The target is a bacterial BD-FAE-like domain-containing protein, and the sequence used here may be just one domain of it. Its binding site is a largely hydrophobic surface where a helix lies beside beta strands, with loops around the rim.

Target sequence: MSYDIKVEDVEYIRHAGAPLLARLYRPQGTGPFPIMVELHGGAWCRSDRLADKVIHEPLARSGVIVAAPDWRQPPVAPYPASFQDIHYAIRWLKARANDLGSRPDMVGSMGN

The starting design is a 63-residue minibinder: EFDLEELKSRNSKVFRFGDDDFEIYVAKRKEGGSERITIVVKKPDRVTVLEFRRTNGEITQLN

Folding the sequences together gives this model.
């Protein structure tokens, strides 16, 4: 009992011409599905794309839209850039929740 | 056998969506040099339990 999933990368913000992407793991089927923003800065893995598949795909197959945004980190940009990008990604997802098969009040985040 | 009440009594995070139509529980437990991660997705018509173990940064699914 699981959903087929579609995985895609989307740009949620651009800094000085450089895009930041979020990987979306989207269950296919009748929604609405909640959106869980995964903050990989220490929760499940250390920004490893292979680790993303191990948790994110089974979670998405259970009917959850998983969003894994990239964000600016030191030394590329000092704190609070990472916090600003994460906060913006959450707002971006809420604004697009209906189009993604979710709802604005169904967006949450998990992390350490 | 999975025990939701035991999981809730541990250091779990609960995310409720809509009018409690969806609940997601995330619990972590240290197991020696590893960490067990349990994610429960509770929907109106079913409950899915996902379990993982993290050792030295590598994560494997247990179920």
């Amino acid at each position: 009992m699981s959903y087929d999933i579609k995985v895609e990368d989307v740009e949620y913000i651009r800094h000085a011409g450089a895009p930041l992407l979020a990987r979306l793991y989207r269950p296919q089927g009748t929604g609405p599905f909640p959106i869980m923003v995964e903050l990989h800065g220490g929760a499940w893995c250390r920004s490893d794309r292979l680790a993303d598949k191990v948790i994110h795909e089974p979670l998405a197959r259970s009917g959850v839209i998983v969003a894994a945004p990239d964000w600016r980190q030191p030394p590329v940009a000092p704190y609070p850039a990472s916090f600003q990008d994460i906060h913006y990604a959450i707002r971006w997802l809420k604004a697009r929740a209906n189009d993604l098969g979710s709802r604005p009040d169904m967006v949450g985040s998990m992390g350490n | 056998e999975f025990d939701l009440e035991e999981l809730k009594s541990r250091n779990s995070k609960v995310f409720r969506f809509g009018d409690d139509d969806f609940e997601i529980y995330v619990a972590k437990r240290k197991e020696g040099g590893s960490e067990r991660i349990t994610i429960v997705v509770k929907k109106p018509d079913r409950v899915t339990v996902l379990e993982f173990r993290r050792t030295n940064g590598e994560i494997t699914q247990l179920n």

Every structure and every effect on binding described here is predicted by computation rather than measured.

The binder meets the target with its own strands. Binder Phe15, Phe17, Phe22 and Ile24 cover target Pro34, Met36, Val64 and the stretch from Met106 to Met110. Binder Val41, Thr48, Leu50, Phe52, Ile59 and Gln61 lie along the target helix, from Val54 to Ser62. Each step edits the current lead, meaning the best design so far.

Step 1 applies F15Y, K43L and F52R to the starting design, and the result is predicted to bind far worse. Beforehand, binder Phe15 rests on target Met36, Ser109 and Met110, binder Lys43 hydrogen-bonds to the backbone of target Ser62, and binder Phe52 covers target Val54, Ile55 and Pro58. The variant has no reliable placement. A charged arginine against that nonpolar patch is a plausible cause, though the edits cannot be separated.

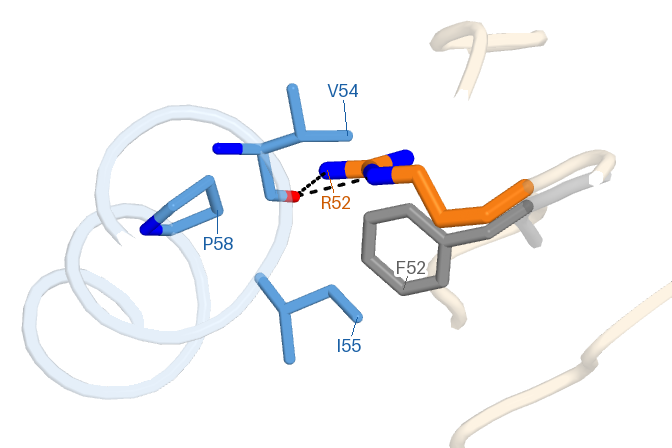
F52R beside target Val54, Ile55 and Pro58, with the old side chain in gray, the new one in orange and target residues in blue. Throughout, dashed lines are the polar contacts of just the one model drawn; some don't hold up in repeat predictions, and the text doesn't count them.

Step 2, R46F with I59V, is predicted to be tolerated, with no real change. Binder Phe46 lies against target Met1 as the arginine did, and binder Val59, one carbon smaller than isoleucine, still reaches target Val54 and Ile55. The preserved contacts fit the neutral result, and neither edit is kept.

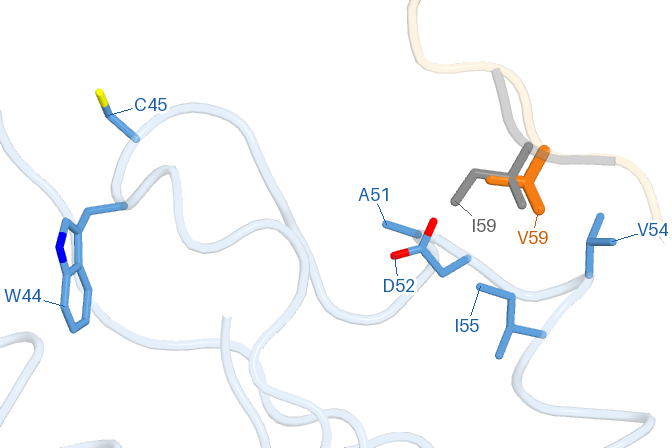
I59V among target Trp44, Ala51, Val54 and Ile55.

Step 3 combines E1D, F15W and D19N and is predicted to bind better. Binder Trp15 keeps the phenylalanine's contacts with target Met36, Ser109 and Met110 and adds a hydrogen bond to the Ser109 backbone. Binder residue 1 stays off the target, and Asn19 only grazes target Asp105 and Met106. Tryptophan, with its broad ring and NH donor, is therefore the likeliest contributor, although it is not tested alone.

Elsewhere, binder Ile24 gains target Pro34 and binder Ile39 gains target Leu59, while binder Phe17 leaves target Pro34 and Met36 and binder Lys43 loses its hydrogen bond. All three edits pass into the current lead.

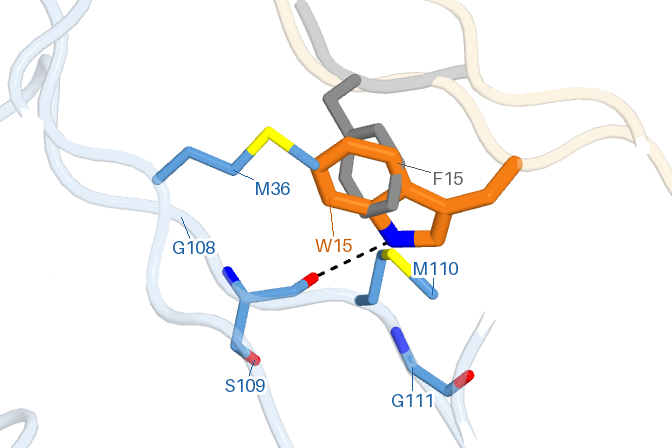
F15W against target Met36, Ser109 and Met110, with the old binder laid onto the new pose.

In step 4, F17Y and G57I are predicted to be severely damaging and are discarded. In the current lead, binder Phe17 lies on target Met106, Val107 and Gly108, while binder Gly57 sits in a loop with no lasting target contact. No dependable complex emerges for the variant. The tyrosine hydroxyl may be costly to bury, or the loop may need glycine's flexibility.

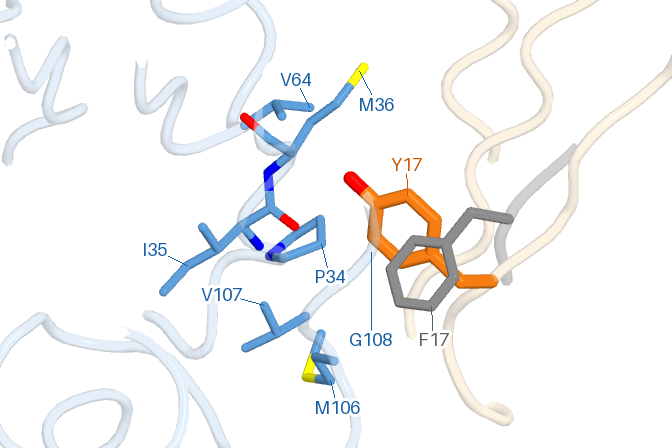
F17Y near target Met36, Met106, Val107 and Gly108.

Step 5 introduces S12V, V14P and G18P and is inferior by the score. None of these first-strand binder positions had a steady contact before. Now binder Pro14 makes a backbone hydrogen bond with target Gly111, binder Pro18 meets target Asp105, and neighbouring residues add contacts. However, binder Ile24 loses target Pro34 and binder Val26 loses target Met110. The contacts alone do not explain the decline; proline, which lacks a backbone NH, may strain the strand. The current lead stands.

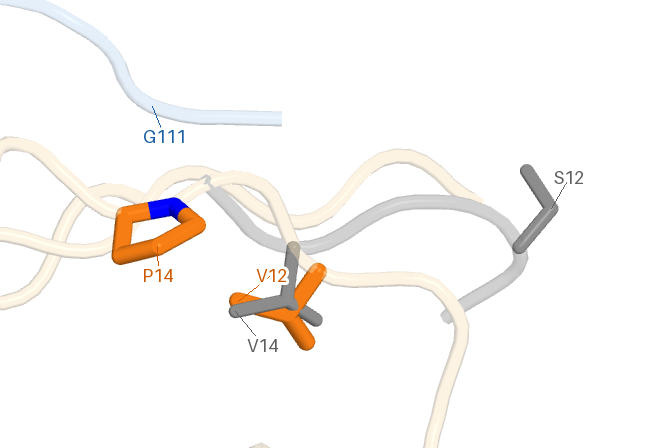
V14P and S12V near target Gly111, with the old binder laid onto the new pose.

With E35Q, R46Y and F52L, step 6 is predicted to bind much worse and is dropped. In the current lead, binder Glu35 has no steady contact and binder Arg46 only brushes target Ser2 and Tyr3, whereas binder Phe52 sits against target Val54 and Ile55. The variant cannot be placed with confidence. Losing the aromatic ring is the natural suspect, since leucine is also hydrophobic but offers less surface.

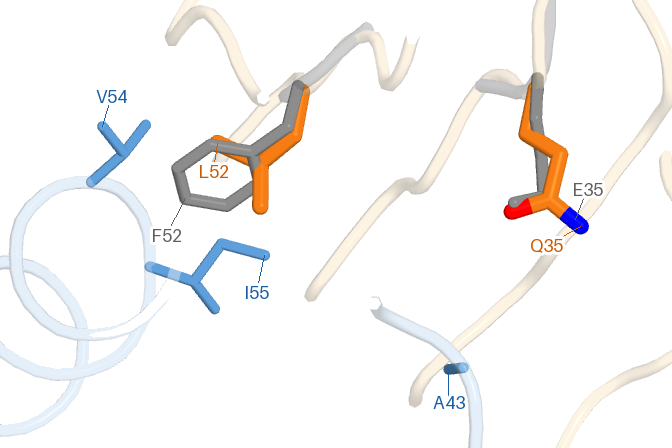
F52L and E35Q with target Ala43, Val54 and Ile55, the variant laid onto the earlier design's pose.

Step 7 tries K43Y, F52L and Q61Y, a set that is far inferior by the score. It alters binder Lys43, loosely near target Tyr3, Ser62 and Gly63, binder Gln61 on target Pro58, and again binder Phe52 on the helix. No trustworthy pose results, and nothing is kept. A repeat of this outcome with different companion edits strengthens the case against F52L without proving it.

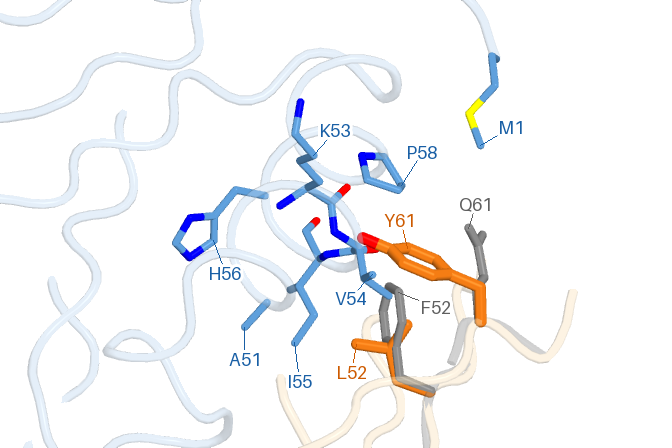
F52L and Q61Y by target Val54, Ile55 and Pro58, the variant laid onto the earlier design's pose.

F17Y, I39M and V41A make up step 8, which is predicted to be highly damaging and is set aside. Before the edits, binder Phe17 covers target Met106 to Gly108, binder Ile39 meets target Leu59, and binder Val41 meets target Val64. Afterwards the binder's position is uncertain. Tyrosine at binder position 17 is again suspect, but alanine could also leave a gap over target Val64.

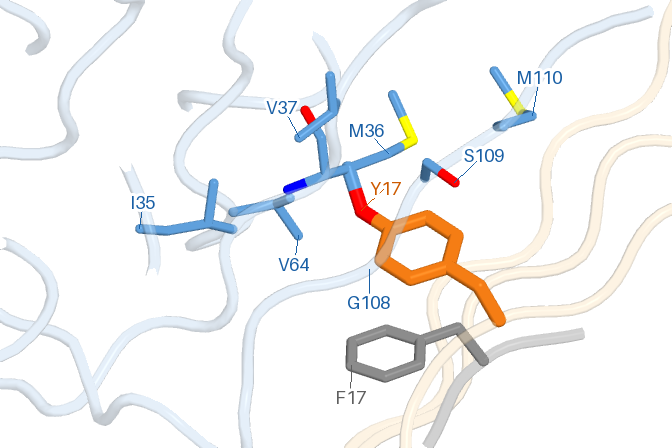
F17Y with target Met36, Val64, Gly108 and Met110.

Step 9 pairs K13I with K43L and is predicted to be advantageous. Binder Lys43 only skimmed the target, whereas Leu43 settles against target Pro34 and Gly63. Binder residue 13 goes from grazing target Gly111 and Asn112 to no steady contact. Binder Trp15 also gains target Gly108, while binder Ile39 loses target Leu59.

The benefit probably comes from replacing a charge with a nonpolar side chain beside the proline ring, though isoleucine might also steady the first strand. K43L was part of step 1 too, which suggests that the other edits caused that loss. K13I and K43L both join the current lead.

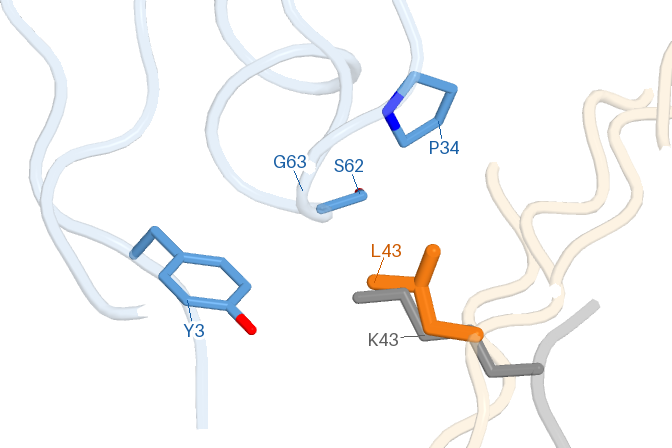
K43L beside target Tyr3, Pro34, Ser62 and Gly63.

Step 10, T48S with R54Q, is about level by the score. Without threonine's methyl group, binder residue 48 loosens its contact with target Ser62. Binder Gln54 stays marginal near target Trp44, like the arginine, and binder Ile24 picks up target Met36. Neither original side chain seems essential, and the current lead is unchanged.

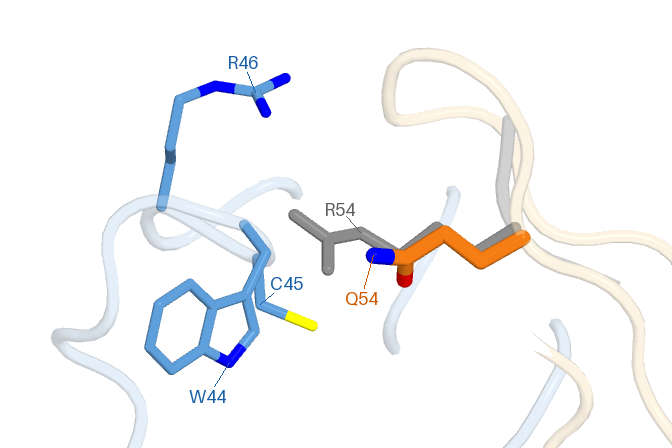
R54Q near target Trp44, Cys45 and Arg46.

Step 11 makes I37V, T48M and F52V, and predicted binding is far worse. In the current lead, binder Ile37 hardly reaches target Trp44, binder Thr48 rests on target Ser62, and binder Phe52 covers target Val54 and Ile55. The variant finds no convincing pose and is dropped. Valine may be too short to stand in for the ring, and methionine may crowd the helix.

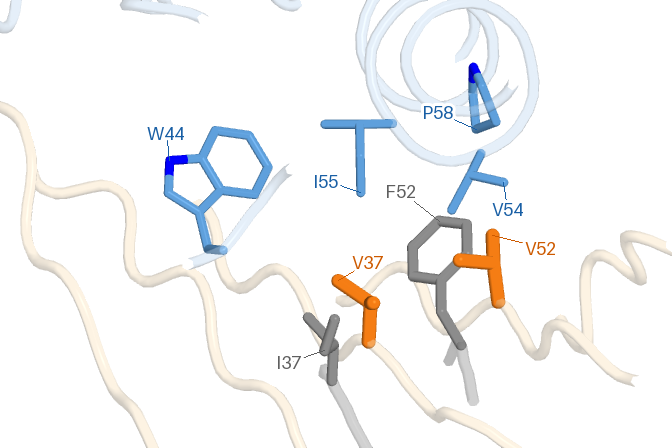
F52V and I37V with target Trp44, Val54, Ile55 and Pro58.

In step 12, F17I, K28L and R54L are predicted to be strongly damaging. Binder Ile17 contacts target Met36, Gly108 and Ser109, giving up the phenylalanine's hold on Met106 and Val107. Binder Leu28 loses both the packing and the backbone hydrogen bond that lysine made with target Ala43. Binder Leu54 does reach target Trp44, but binder Ile39 loses that residue, and binder Trp15 and Leu43 lose target Gly108 and Pro34 respectively. Either F17I or K28L could account for the decline, and no edit is retained.

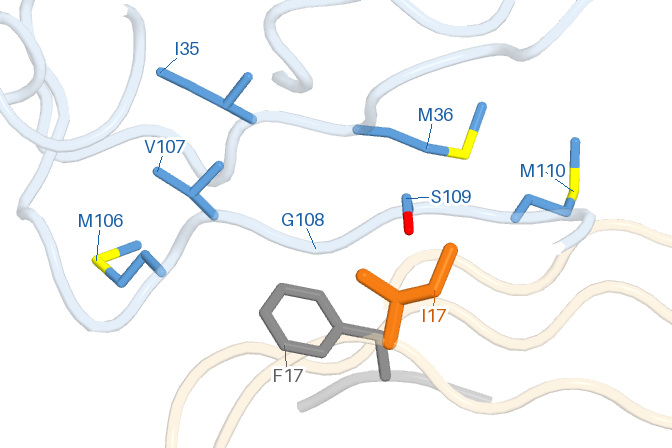
F17I among target Met36, Met106, Val107, Gly108 and Ser109.

Step 13 brings N19L, I39L and L50K and is greatly inferior by the score. Binder Leu19 now rests on target Asp105, and binder Leu39 adds target Leu59 to the existing Trp44 contact. But where binder Leu50 covered target Pro58 and Leu59, lysine only brushes Pro58 and Ser62. Binder Trp15 also loses target Gly108, and binder Arg46 its hydrogen bond to target Met1. A charge on the nonpolar helix face probably outweighs the gains. The current lead stays.

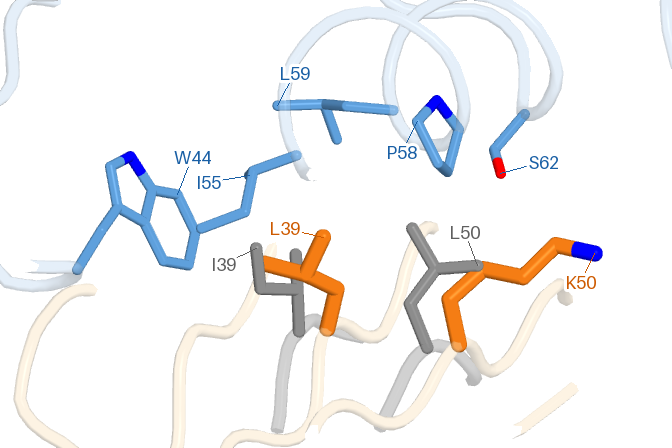
I39L and L50K with target Trp44, Pro58, Leu59 and Ser62.

I24D and R54K, in step 14, are predicted to bind much worse and are not kept. Binder Ile24 lies on target Pro34 and Val64; aspartate leaves both and sits against target Met36. Binder Val41 loses target Ser62, and binder Arg46 moves its hydrogen bond from target Met1 to Ser62. Since binder Lys54 keeps both the charge and the faint contact with target Trp44, a carboxylate in hydrophobic surroundings is the likelier cause.

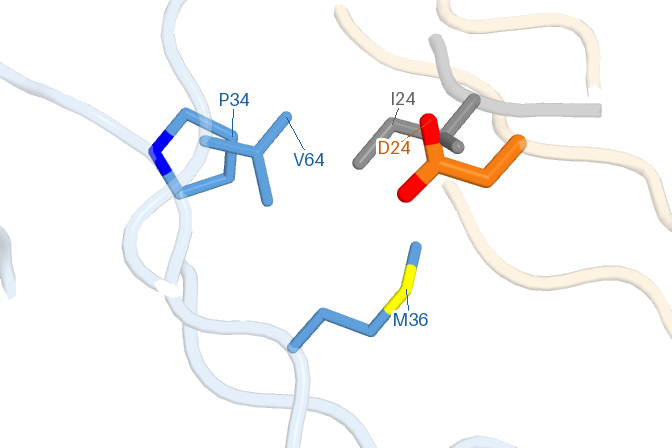
I24D beside target Pro34, Met36 and Val64.

Step 15 combines V41W, R46F and R54T and is predicted to be very damaging. In the current lead, binder Val41 fits against target Ser62 and Val64, while binder Arg46 hydrogen-bonds to the target Met1 backbone and leans on target Tyr3. The variant has no credible pose and is discarded. R46F was tolerated on an earlier lead and binder residue 54 is peripheral, so tryptophan's bulk is the main suspect.

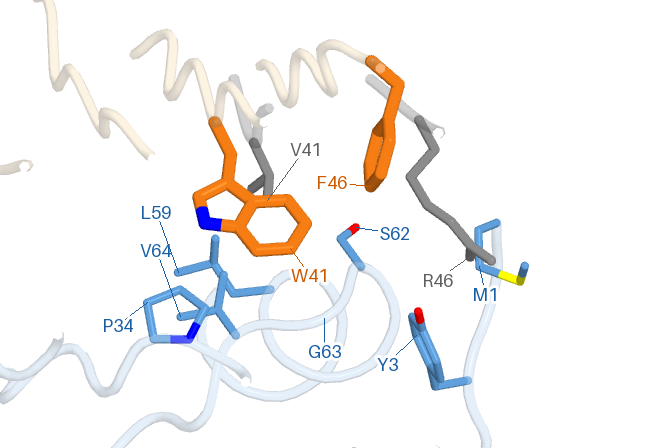
V41W and R46F with target Met1, Tyr3, Ser62 and Val64.

Step 16, with R46H, L50P and F52S, is far inferior by the score and is also dropped. It replaces the binder side chains covering target Val54, Ile55, Pro58 and Leu59, along with the arginine bonded to target Met1, and the complex can no longer be modelled reliably. Serine offers little nonpolar surface, and proline may also distort the binder's fourth strand.

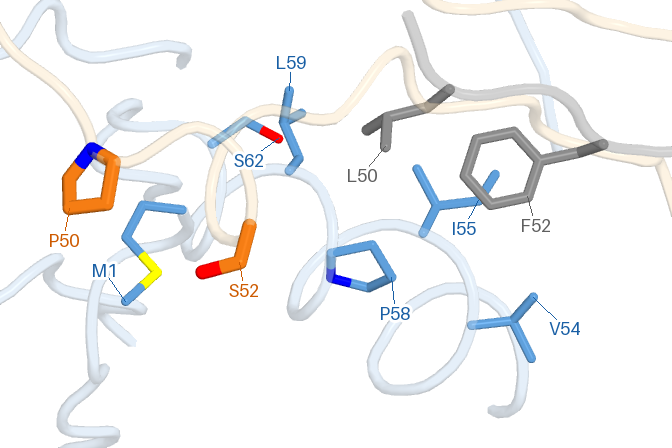
L50P and F52S by target Val54, Ile55, Pro58 and Leu59, the variant laid onto the earlier design's pose.

In step 17, L43F and L50M are predicted to be tolerated, leaving binding about the same. Binder Phe43 retains target Pro34 and Gly63, and binder Met50 retains target Pro58 and Leu59. Binder Arg54 gains a hydrogen bond to the target Trp44 backbone, while binder Arg46 trades its bond to target Met1 for packing. Both edited positions appear to accept another hydrophobic side chain with enough reach, but the current lead remains.

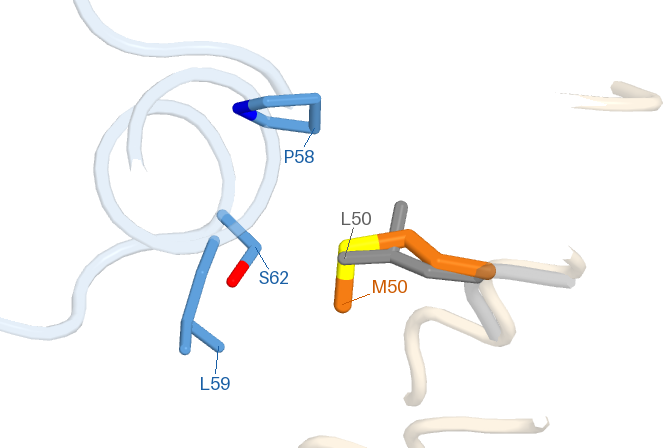
L50M against target Pro58, Leu59 and Ser62.

Step 18 makes L43I and Q61Y and is predicted to bind worse. Binder Ile43 gives up leucine's contacts with target Pro34 and Gly63 and only grazes target Tyr3 and Ser62. Binder Tyr61 stays on target Pro58 as glutamine did, and binder Ile59 gains target Ala51. Isoleucine branches closer to the backbone than leucine, which may spoil the fit, although Q61Y could share the blame. Neither edit is kept.

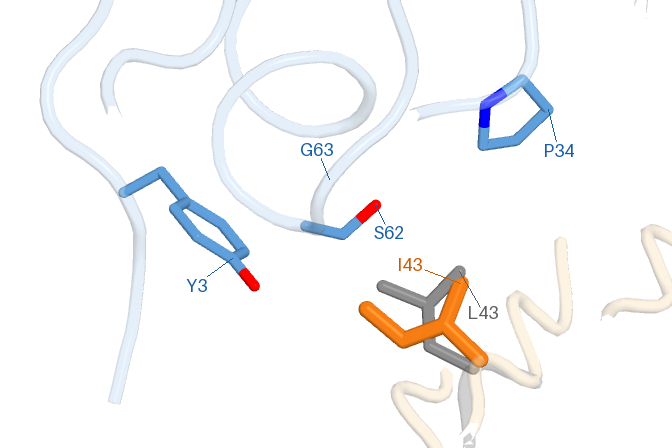
L43I near target Tyr3, Pro34, Ser62 and Gly63.

The best design overall is the lead from step 9, carrying E1D, K13I, F15W, D19N and K43L. It is predicted to bind far better than the starting design, and its interface is modelled with confidence.

Final sequence: DFDLEELKSRNSIVWRFGNDDFEIYVAKRKEGGSERITIVVKLPDRVTVLEFRRTNGEITQLN

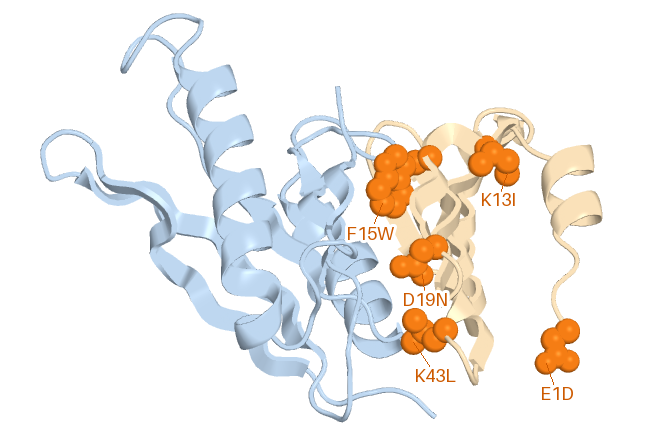
The whole final complex, with the target in pale blue, the binder in pale orange and the side chains that differ from the start as orange spheres.

For this target, the predictions favor a continuous hydrophobic binder face spanning the target's strands and helix. Because the edits came in groups, the preferences at single positions are inferences. Over target Met36 and Met106 to Met110, they favor tryptophan at binder position 15, where it both packs and donates a hydrogen bond, and phenylalanine at 17. Around target Pro34, Gly63 and Val64, they favor binder Ile24, a compact Val41, and leucine or phenylalanine at 43, alongside the unedited Phe22. Along the target helix, they favor phenylalanine at binder position 52, leucine or methionine at 50, and isoleucine or valine at 59. Charged side chains suit the rim, where binder Lys28 and Arg46 bond to the target backbone.

The changes to avoid in the binder are charges at 24, 50 or 52, smaller side chains at 52, tyrosine or isoleucine at 17, great bulk at 41, isoleucine at 43, and prolines within the strands. In these predictions, extra contacts at the edge do not make up for disturbing the hydrophobic center.